Interviewer: How does a small protein hold a helical surface where greasy side chains sit among charges of both signs? The grease needs covering, and each charge wants either water or an opposite partner. That is the problem at this site on the YbjN domain-containing protein from Cyanophyceae, the cyanobacteria.

The target sequence, possibly one domain of the protein: MATNVDEIAKFLDNLGWEYQVEKEDERIVTGVEAENIEDFLIVVQLDEDGRFFRLFAPQVLAGVDEHPHKAAILQTMLAISWETKMLQWEYDPSDGEIRAIIEFPLEDSVLTEKQFNRCLTGLIQLVDGVAMPRLQHVMETGEDQGNVELGERLLLSIQEEAPGLLDLLEKAMEARKKRGRFPSD

The starting binder, a 71-residue minibinder: RRIRLIPEAQRVLRRYIRRVDALQRAHGGRLSDAHLDEVLDGFRDALLAIIRYDNAEDEEMYWFFKGDPDQ

The two are predicted to dock like this:
């Protein structure tokens, strides 16, 4: 009835994953062989006797508290959260640890296998494929260029499919600029 | 090296383009400030969807990030 680590372990078995159950802590630890970054841990934590579900990747970054590009890193983390769903970042100000996390209450409901799989694969693909390569660039340069290459691809597609659209967008931007950027109501 | 949007993102762009074309035809190419704002707001919405698809690289990952609207 209630969600417990044995149920989540079964979900991981169905995926063919290896993992370590820490039953006394109601926790499971597993690992990810990443494609774009260093391998990282995934932790499943059940709190409140299975009434609260937490899924997180600890230490995806460390030392951010003293990083010379700290402000840009934190700003980019928020931008990524705006551009995606479910992902939350946790920043520990005492040592600069960043963790990526998905968490929510279950209360009297149970976590389904589809919910778990969506959270697990989504967290991993977002961290490994999207967020960390972008954040590593910001750490090295202080600048977030995550949308520049997409902008170039989009411009090429517009020129091919609707060459007049750019002129219309420019006209619309000028008209809005003259009105001081408030809605056209 | 990739110079094109992935197919899912391309579909979002084409749908937006068709909506703009329909708006222009409905008004004989004479768009008011309100219509121009609709064009801009629609572009912003299309752009966000395109970003989310491109981050996912396919439609299945897109629903992980955004969630299936039908549930």
């Amino acid at each position: 009835m209630a969600t417990n680590v044995d149920e989540i372990a079964k979900f991981l078995d169905n995926l063919g994953w290896e993992y370590q159950v820490e039953k006394e802590d109601e926790r499971i630890v597993t690992g990810v062989e990443a494609e774009n970054i260093e391998d990282f841990l995934i932790v499943v934590q059940l709190d409140e006797d299975g009434r609260f579900f937490r899924l997180f990747a600890p230490q995806v970054l460390a030392g951010v508290d003293e990083h010379p590009h700290k402000a840009a890193i934190l700003q980019t983390m928020l931008a990524i959260s705006w551009e995606t769903k479910m992902l939350q970042w946790e920043y520990d100000p005492s040592d600069g640890e960043i963790r990526a996390i998905i968490e929510f209450p279950l209360e009297d409901s149970v976590l389904t296998e589809k919910q778990f799989n969506r959270c697990l694969t989504g967290l991993i693909q977002l961290v490994d494929g999207v967020a960390m390569p972008r954040l590593q660039h910001v750490m090295e340069t202080g600048e977030d260029q995550g949308n520049v290459e997409l902008g170039e691809r989009l411009l090429l597609s517009i020129q091919e499919e609707a060459p007049g659209l750019l002129d219309l967008l420019e006209k619309a931007m000028e008209a809005r600029k003259k009105r001081g950027r408030f809605p056209s109501d | 090296r990739r110079i094109r949007l992935i197919p899912e993102a391309q579909r979002v762009l084409r749908r937006y383009i068709r909506r703009v074309d329909a708006l222009q035809r409905a008004h004989g190419g004479r768009l008011s400030d309100a219509h121009l704002d609709e064009v801009l707001d629609g572009f912003r919405d299309a752009l966000l969807a395109i970003i989310r698809y491109d981050n996912a690289e396919d439609e299945e990952m897109y629903w992980f990030f955004k969630g299936d609207p039908d549930q």

Designer: Every structure and every binding effect we discuss is inferred by computation, not observed in an experiment. In the starting model, binder helices 1 and 2 cover target residues such as L154, I158, L165, L168 and A172. Around that grease, the binder's R14 forms a salt bridge, a pairing of opposite charges, with the target's E161, while its D33 and D37 pair with R179 and R176.

Interviewer: Begin with L40I. What does L40 do?

Designer: It sits in helix 2, against the target's A172, M173 and R176. The variant is predicted to bind about as well as the starting design, so L40 stays. I40 rests on the same three residues, probably because the two side chains are equally greasy and similar in size.

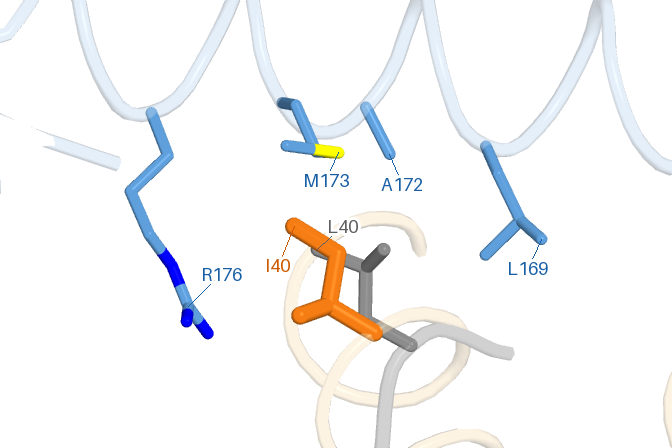
Close-up of L40I, with the old side chain in gray, the new one in orange and target residues L169, A172, M173 and R176 in blue. The close-ups each come from a single predicted structure, whose polar contacts are dashed; the text counts only contacts that most of the models share.

Interviewer: Next is D41E, also in helix 2, where D41 forms a salt bridge with the target's R176.

Designer: Predicted affinity is essentially unchanged, and the working design keeps D41. E41 still pairs with R176, as its matching charge would suggest. Elsewhere, the binder's F43 loses its contact with I158.

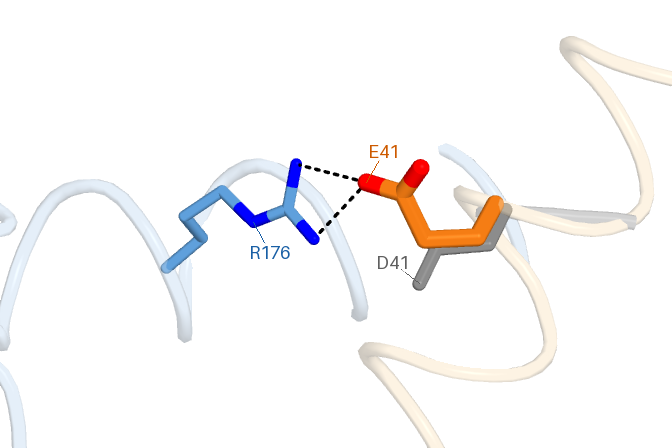
Close-up of D41E, with target residue R176.

Interviewer: What about R4G? R4 is in the loop before helix 1.

Designer: There it forms a salt bridge with the target's E160. Replacing it leaves predicted binding level, and R4 is retained. The whole binder shifts in the model. G4 has no side chain to pair with E160, but its backbone hydrogen-bonds to R153. The binder's I6 and V20 gain contacts with Q125 and L165, while Q10 loses its hydrogen bond to S157. These gains may offset the losses.

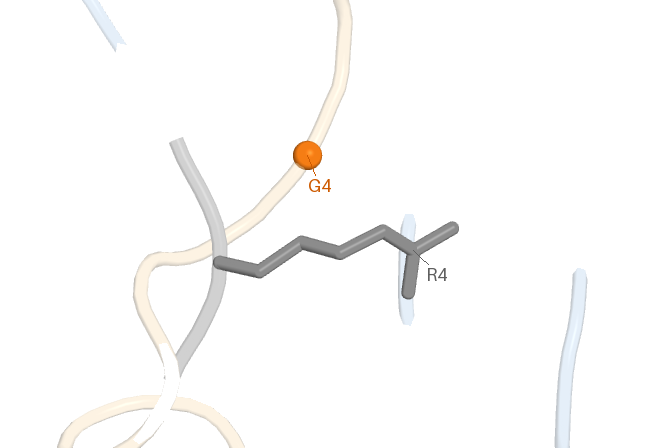
R4G, with the old binder laid onto the new pose and no target residue close enough to be drawn.

Interviewer: Then D54L, near the end of helix 2.

Designer: D54 touches the target's L150 and forms a salt bridge with R153. The variant is predicted to bind more weakly, so D54 stays. L54 still meets L150, but leucine has no charge to offer R153, which is a likely part of the cost. The pose also shifts, and R4 loses its salt bridge with E160.

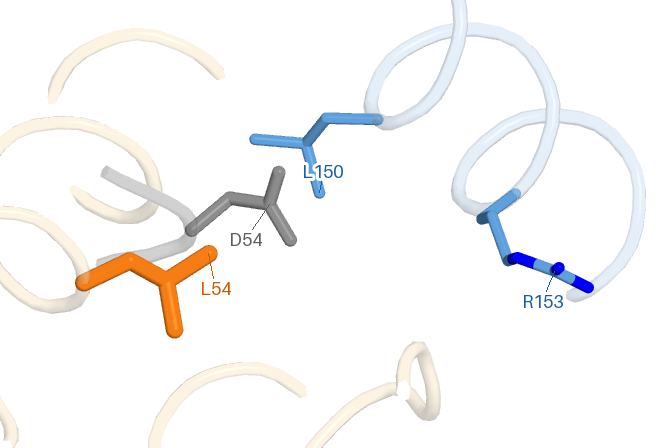
Close-up of D54L, with target residues L150 and R153.

Interviewer: Now a pair, I17Q + L40F. I17 is in helix 1, against the target's A162, and L40 still covers A172, M173 and R176.

Designer: Together they are expected to reduce affinity greatly, and neither is kept. The model finds no reliable placement for this variant, so its new contacts can't be read. I17Q swaps grease for a polar group and L40F adds bulk. Either could be at fault, and nothing here separates them.

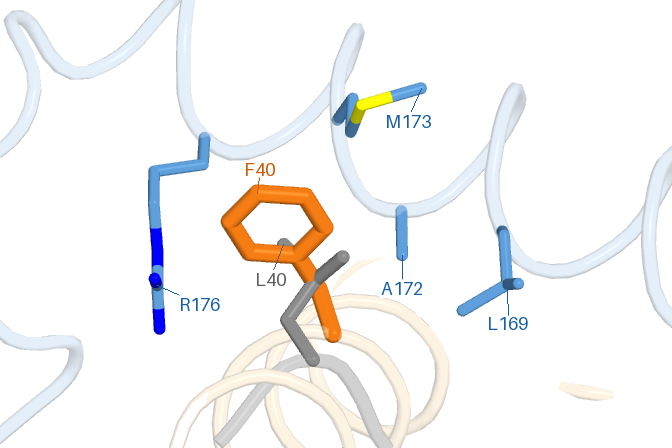
Close-up of L40F, with the variant laid onto the earlier design's pose and target residues L169, A172, M173 and R176.

Interviewer: Consider I3L, in the loop at the start of the chain.

Designer: I3 only grazes the target's R153 and L156. The replacement makes no real difference to predicted binding, and I3 remains. L3 has the same slight contacts, as one might expect from a side chain of equal size and greasiness.

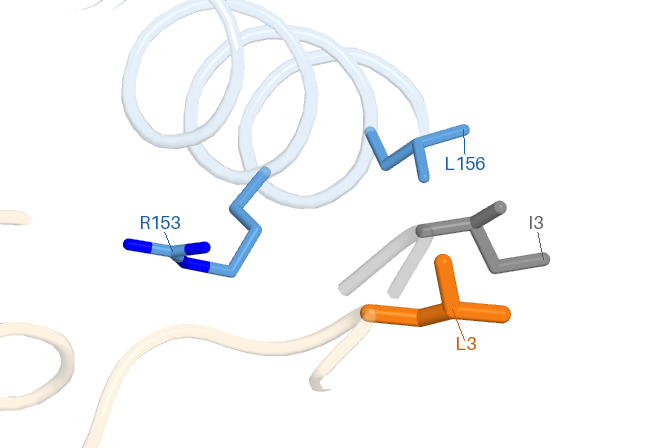
Close-up of I3L, with target residues R153 and L156.

Interviewer: And F65L, in the loop after helix 3?

Designer: F65 makes a glancing contact with the target's G122. Predicted affinity holds steady, and the working design keeps F65. L65 brushes R118 instead. With so little contact to begin with, losing the aromatic ring may simply cost little.

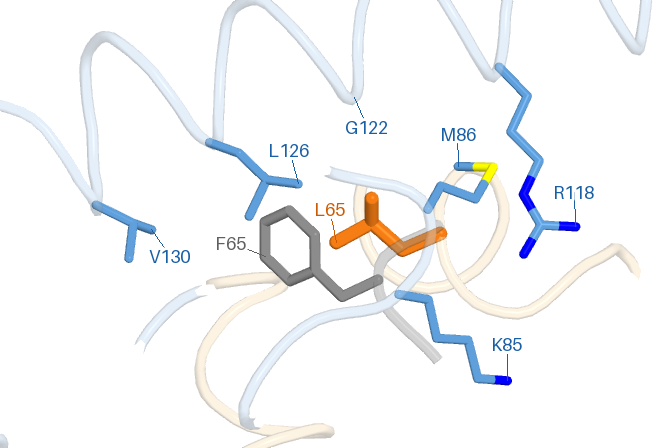
Close-up of F65L, with target residues K85, M86, R118, G122, L126 and V130.

Interviewer: Another pair: L5H + L40A.

Designer: L5, in the first loop, lies over the target's R153, L154 and S157, and L40 has the helix 2 contacts already described. The pair is predicted to diminish binding, so both leucines stay. No trustworthy pose emerges to show new contacts. Both replacements give up greasy surface, which may matter here, but the blame can't be divided.

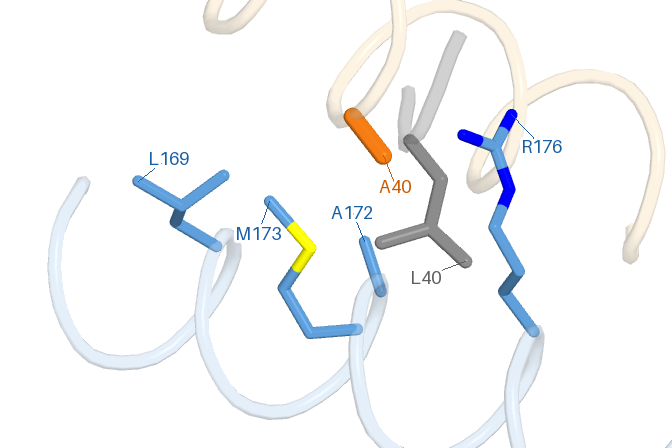
Close-up of L40A, with target residues L169, A172, M173 and R176.

Interviewer: I6L is close by. What does I6 touch?

Designer: Nothing on the target with any consistency. Even so, the variant is predicted to bind more tightly, and the working design now carries L6. The new leucine has no lasting target contact either. Elsewhere, the binder's F64 reaches L126 and F65 reaches T84, while L5 loses S157. Any benefit is presumably indirect, and the contacts don't show how it arises.

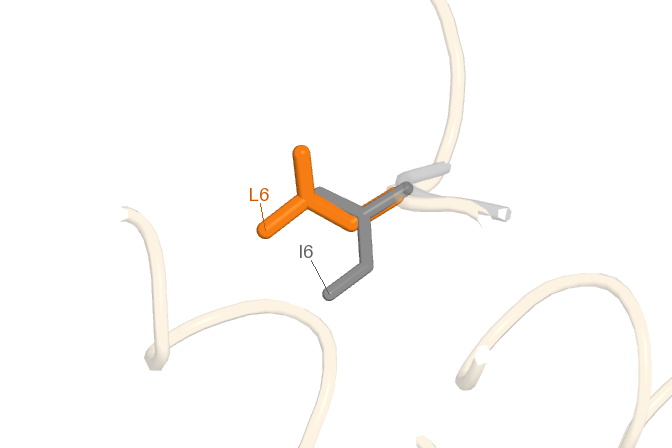
Close-up of I6L, with no target residue close enough to be drawn.

Interviewer: On that new background comes I50L + D58N.

Designer: I50, in helix 2, lightly touches the target's L150 and L154. D58, in the following loop, brushes Q125. The double variant is predicted to bind far more weakly, and the working design keeps both original residues. The model gives no dependable pose. One replacement changes a greasy side chain's shape and the other removes a negative charge, but which of them matters is unknown.

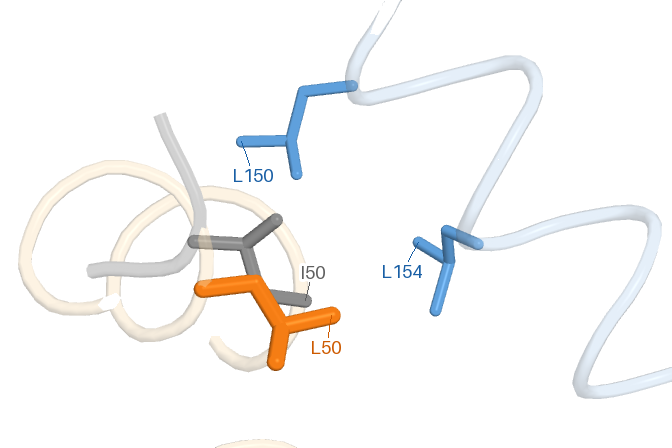
Close-up of I50L, with target residues L150 and L154.

Interviewer: L47N puts a polar side chain in helix 2. What is L47 doing?

Designer: It has only a faint contact with the target's L154. The replacement is predicted to boost binding, and N47 joins L6 in the working design. N47 touches L154 just as faintly, so a polar group may cost little there. The visible gains lie elsewhere: F43 reaches L154, R44 rests on W82, and D37's backbone hydrogen-bonds to R176.

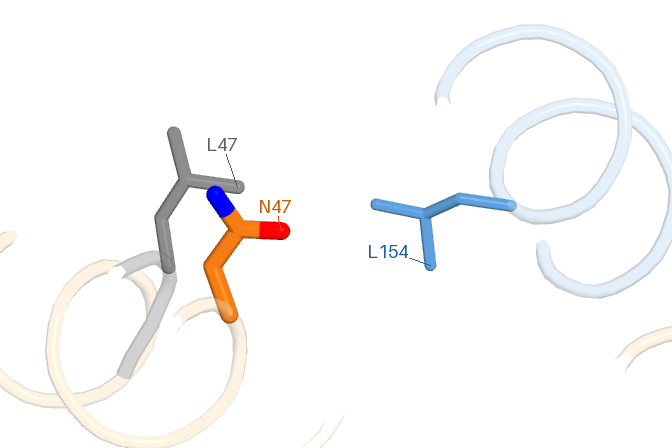
Close-up of L47N, with target residue L154.

Interviewer: Back to position 3 with I3E, which places an acid near the target's R153.

Designer: I3 still makes only slight contact with R153 and L156. Predicted affinity falls sharply, and I3 stays. E3 grazes the same two residues, and no salt bridge with R153 appears. The binder's V20 loses L165 and L36 loses K171, while W63 gains R118. These changes don't clearly account for so large a drop.

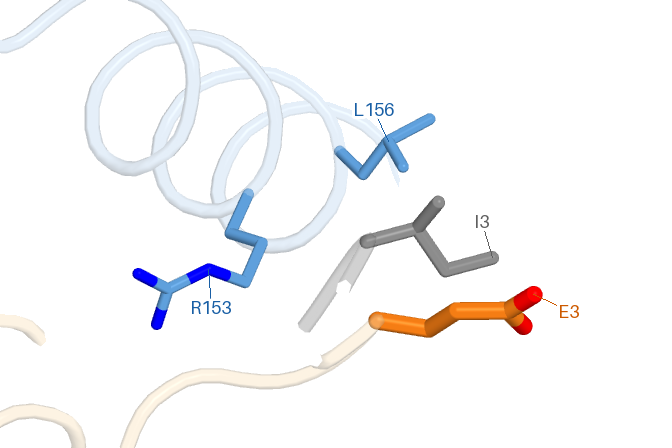
Close-up of I3E, with target residues R153 and L156.

Interviewer: What happens at I51W, further along helix 2?

Designer: I51 rests on the target's E83 and L150. Tryptophan there is expected to reduce affinity severely, so I51 is kept. Yet W51 touches more of the target: it hydrogen-bonds to E83, stays on L150 and reaches R134. Meanwhile F43 loses L154, and both R44 and L48 lose W82. The larger side chain may gain its own contacts at its neighbours' expense.

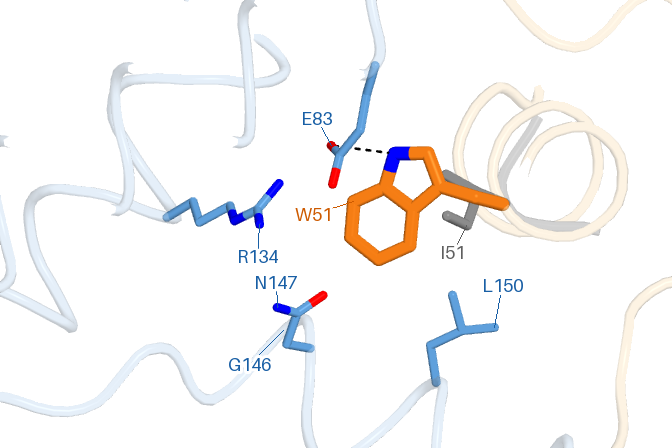
Close-up of I51W, with target residues E83, R134, G146, N147 and L150.

Interviewer: L5V + Q10F changes the first loop and helix 1 together.

Designer: L5 covers the target's R153 and L154, and Q10 hydrogen-bonds to S157 and E161. The pair is predicted to bind much more weakly, and the working design retains L5 and Q10. Again there is no credible pose to read. Valine is smaller than leucine, and phenylalanine's side chain can't form Q10's hydrogen bonds. Either loss could contribute.

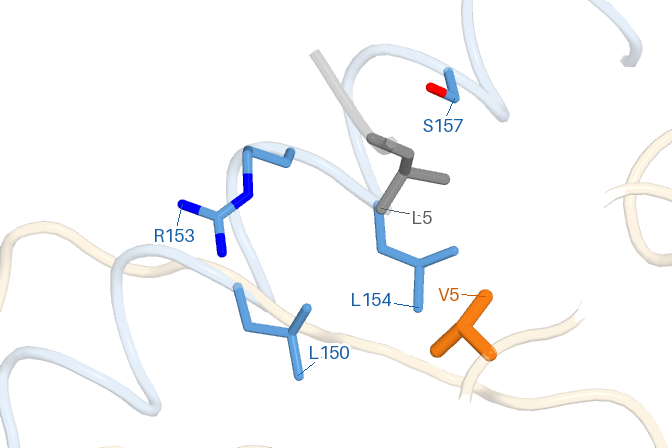
Close-up of L5V, with the variant laid onto the earlier design's pose and target residues L150, R153, L154 and S157.

Interviewer: I3L returns, this time alongside L6 and N47. Does the new background matter?

Designer: I3 has the same light contacts with R153 and L156 as before. This time predicted binding drops steeply, and I3 stays. L3 itself touches nothing different. Around it, F43 trades L154 for I158, and R44 loses W82, while R52 gains a side-chain hydrogen bond to W82's backbone. The contacts don't explain why a swap that is neutral in the starting design is so costly here.

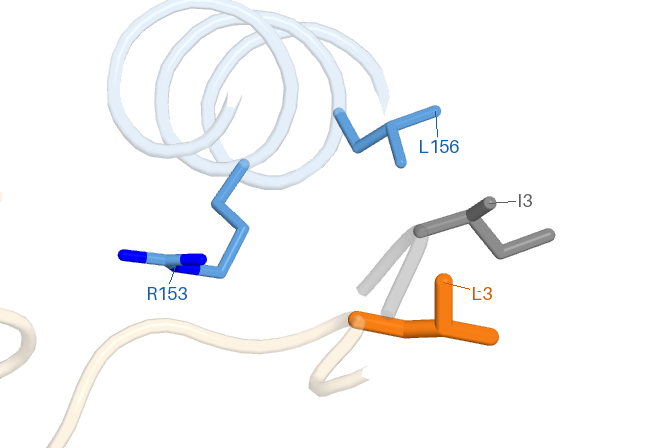
Close-up of I3L in the later working design, with target residues R153 and L156.

Interviewer: L40E puts a charge where L40 covers A172, M173 and R176.

Designer: The variant comes out roughly even with the working design, which keeps L40. E40 gives up A172 but stays on M173 and R176, and it forms a salt bridge with R176. That new charge pairing may compensate for the lost greasy contact.

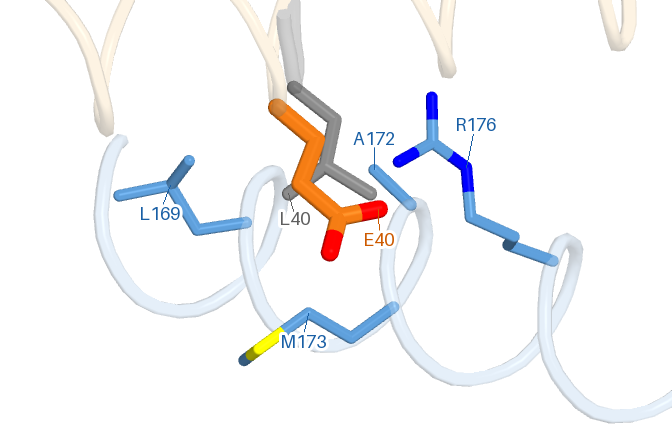
Close-up of L40E, with target residues L169, A172, M173 and R176.

Interviewer: And D33H, at the start of helix 2?

Designer: D33 touches the target's R179 and forms a salt bridge with it. Predicted affinity falls a long way, so D33 remains. H33 still touches R179, but the salt bridge is gone. Histidine lacks aspartate's negative charge, a plausible reason for much of the loss. R44 also loses W82, and W63's backbone loses its hydrogen bond to K85.

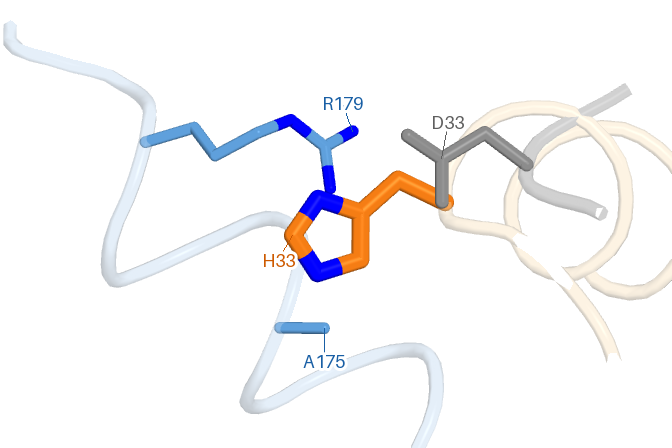
Close-up of D33H, with target residues A175 and R179.

Interviewer: Now I3F + D54E, two positions seen before.

Designer: I3 grazes R153 and L156, while D54 holds its salt bridge with R153. Together the replacements are predicted to enhance affinity, and both enter the working design. F3 has the same slight contacts as I3. E54 keeps the salt bridge and also rests on L150, perhaps because glutamate is longer. F43 regains I158, L48 reaches E83 and M61 reaches V130. The two replacements are not tested apart, so they share the credit.

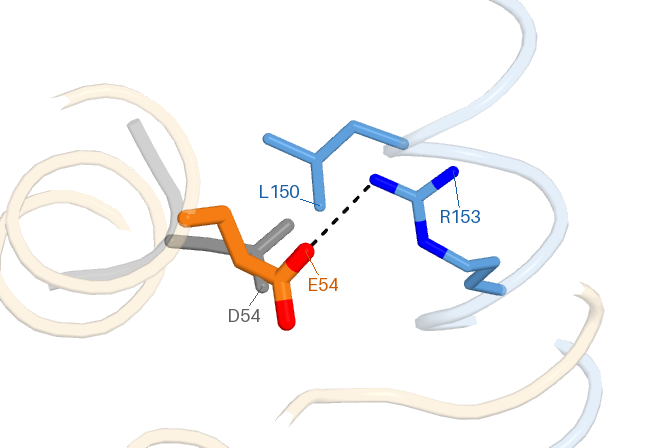
Close-up of D54E, with target residues L150 and R153.

Interviewer: Where does that leave the design?

Designer: This variant is the best overall, with I3F, I6L, L47N and D54E. It is predicted to bind far more tightly than the starting design.

The final binder sequence: RRFRLLPEAQRVLRRYIRRVDALQRAHGGRLSDAHLDEVLDGFRDANLAIIRYENAEDEEMYWFFKGDPDQ

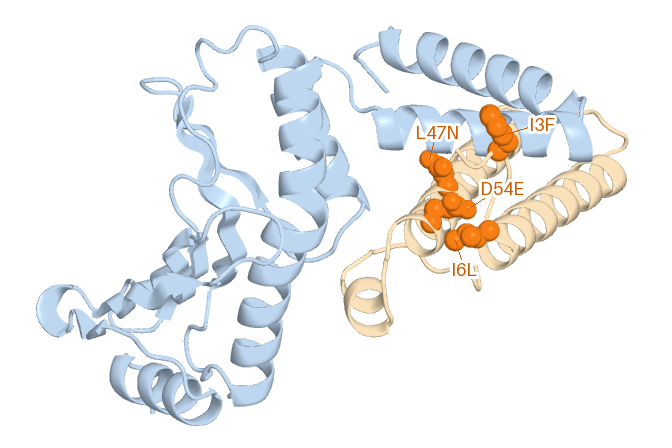
The whole final complex, with the target in pale blue, the binder in pale orange and the side chains that differ from the start as orange spheres.

Interviewer: So what does this target want from a binder?

Designer: The predictions favor acids facing the target's arginines. D33 opposite R179 is the clearest case, since histidine there is costly. Position 54 also seems to want an acid for R153: leucine does worse, while glutamate appears in a better design, though alongside I3F. At position 41, aspartate and glutamate serve equally well against R176.

Between those charges, the modelled interface relies on greasy side chains. L13, Y16, V20, L31, V39 and F43 cover L154, I158, L165, L168 and L169, though none of these six is itself varied. Position 40 is more tolerant: leucine, isoleucine and glutamate come out level, while phenylalanine and alanine appear only in losing pairs. Position 51 favors isoleucine over the much larger tryptophan.

Interviewer: What should a designer avoid?

Designer: Removing an acid that faces an arginine, or assuming that more contact at one residue means better binding, as I51W warns. Changes at L5, Q10, I17, I50 and D58 also call for caution, although they are tested only in pairs.

Slight contact doesn't make a position unimportant, either. I6L and L47N are both predicted to help with little or no direct contact. At position 3, leucine is neutral in the starting design but costly later, as is glutamate, while phenylalanine is favored only together with D54E. A replacement there is best judged again whenever the rest of the binder changes.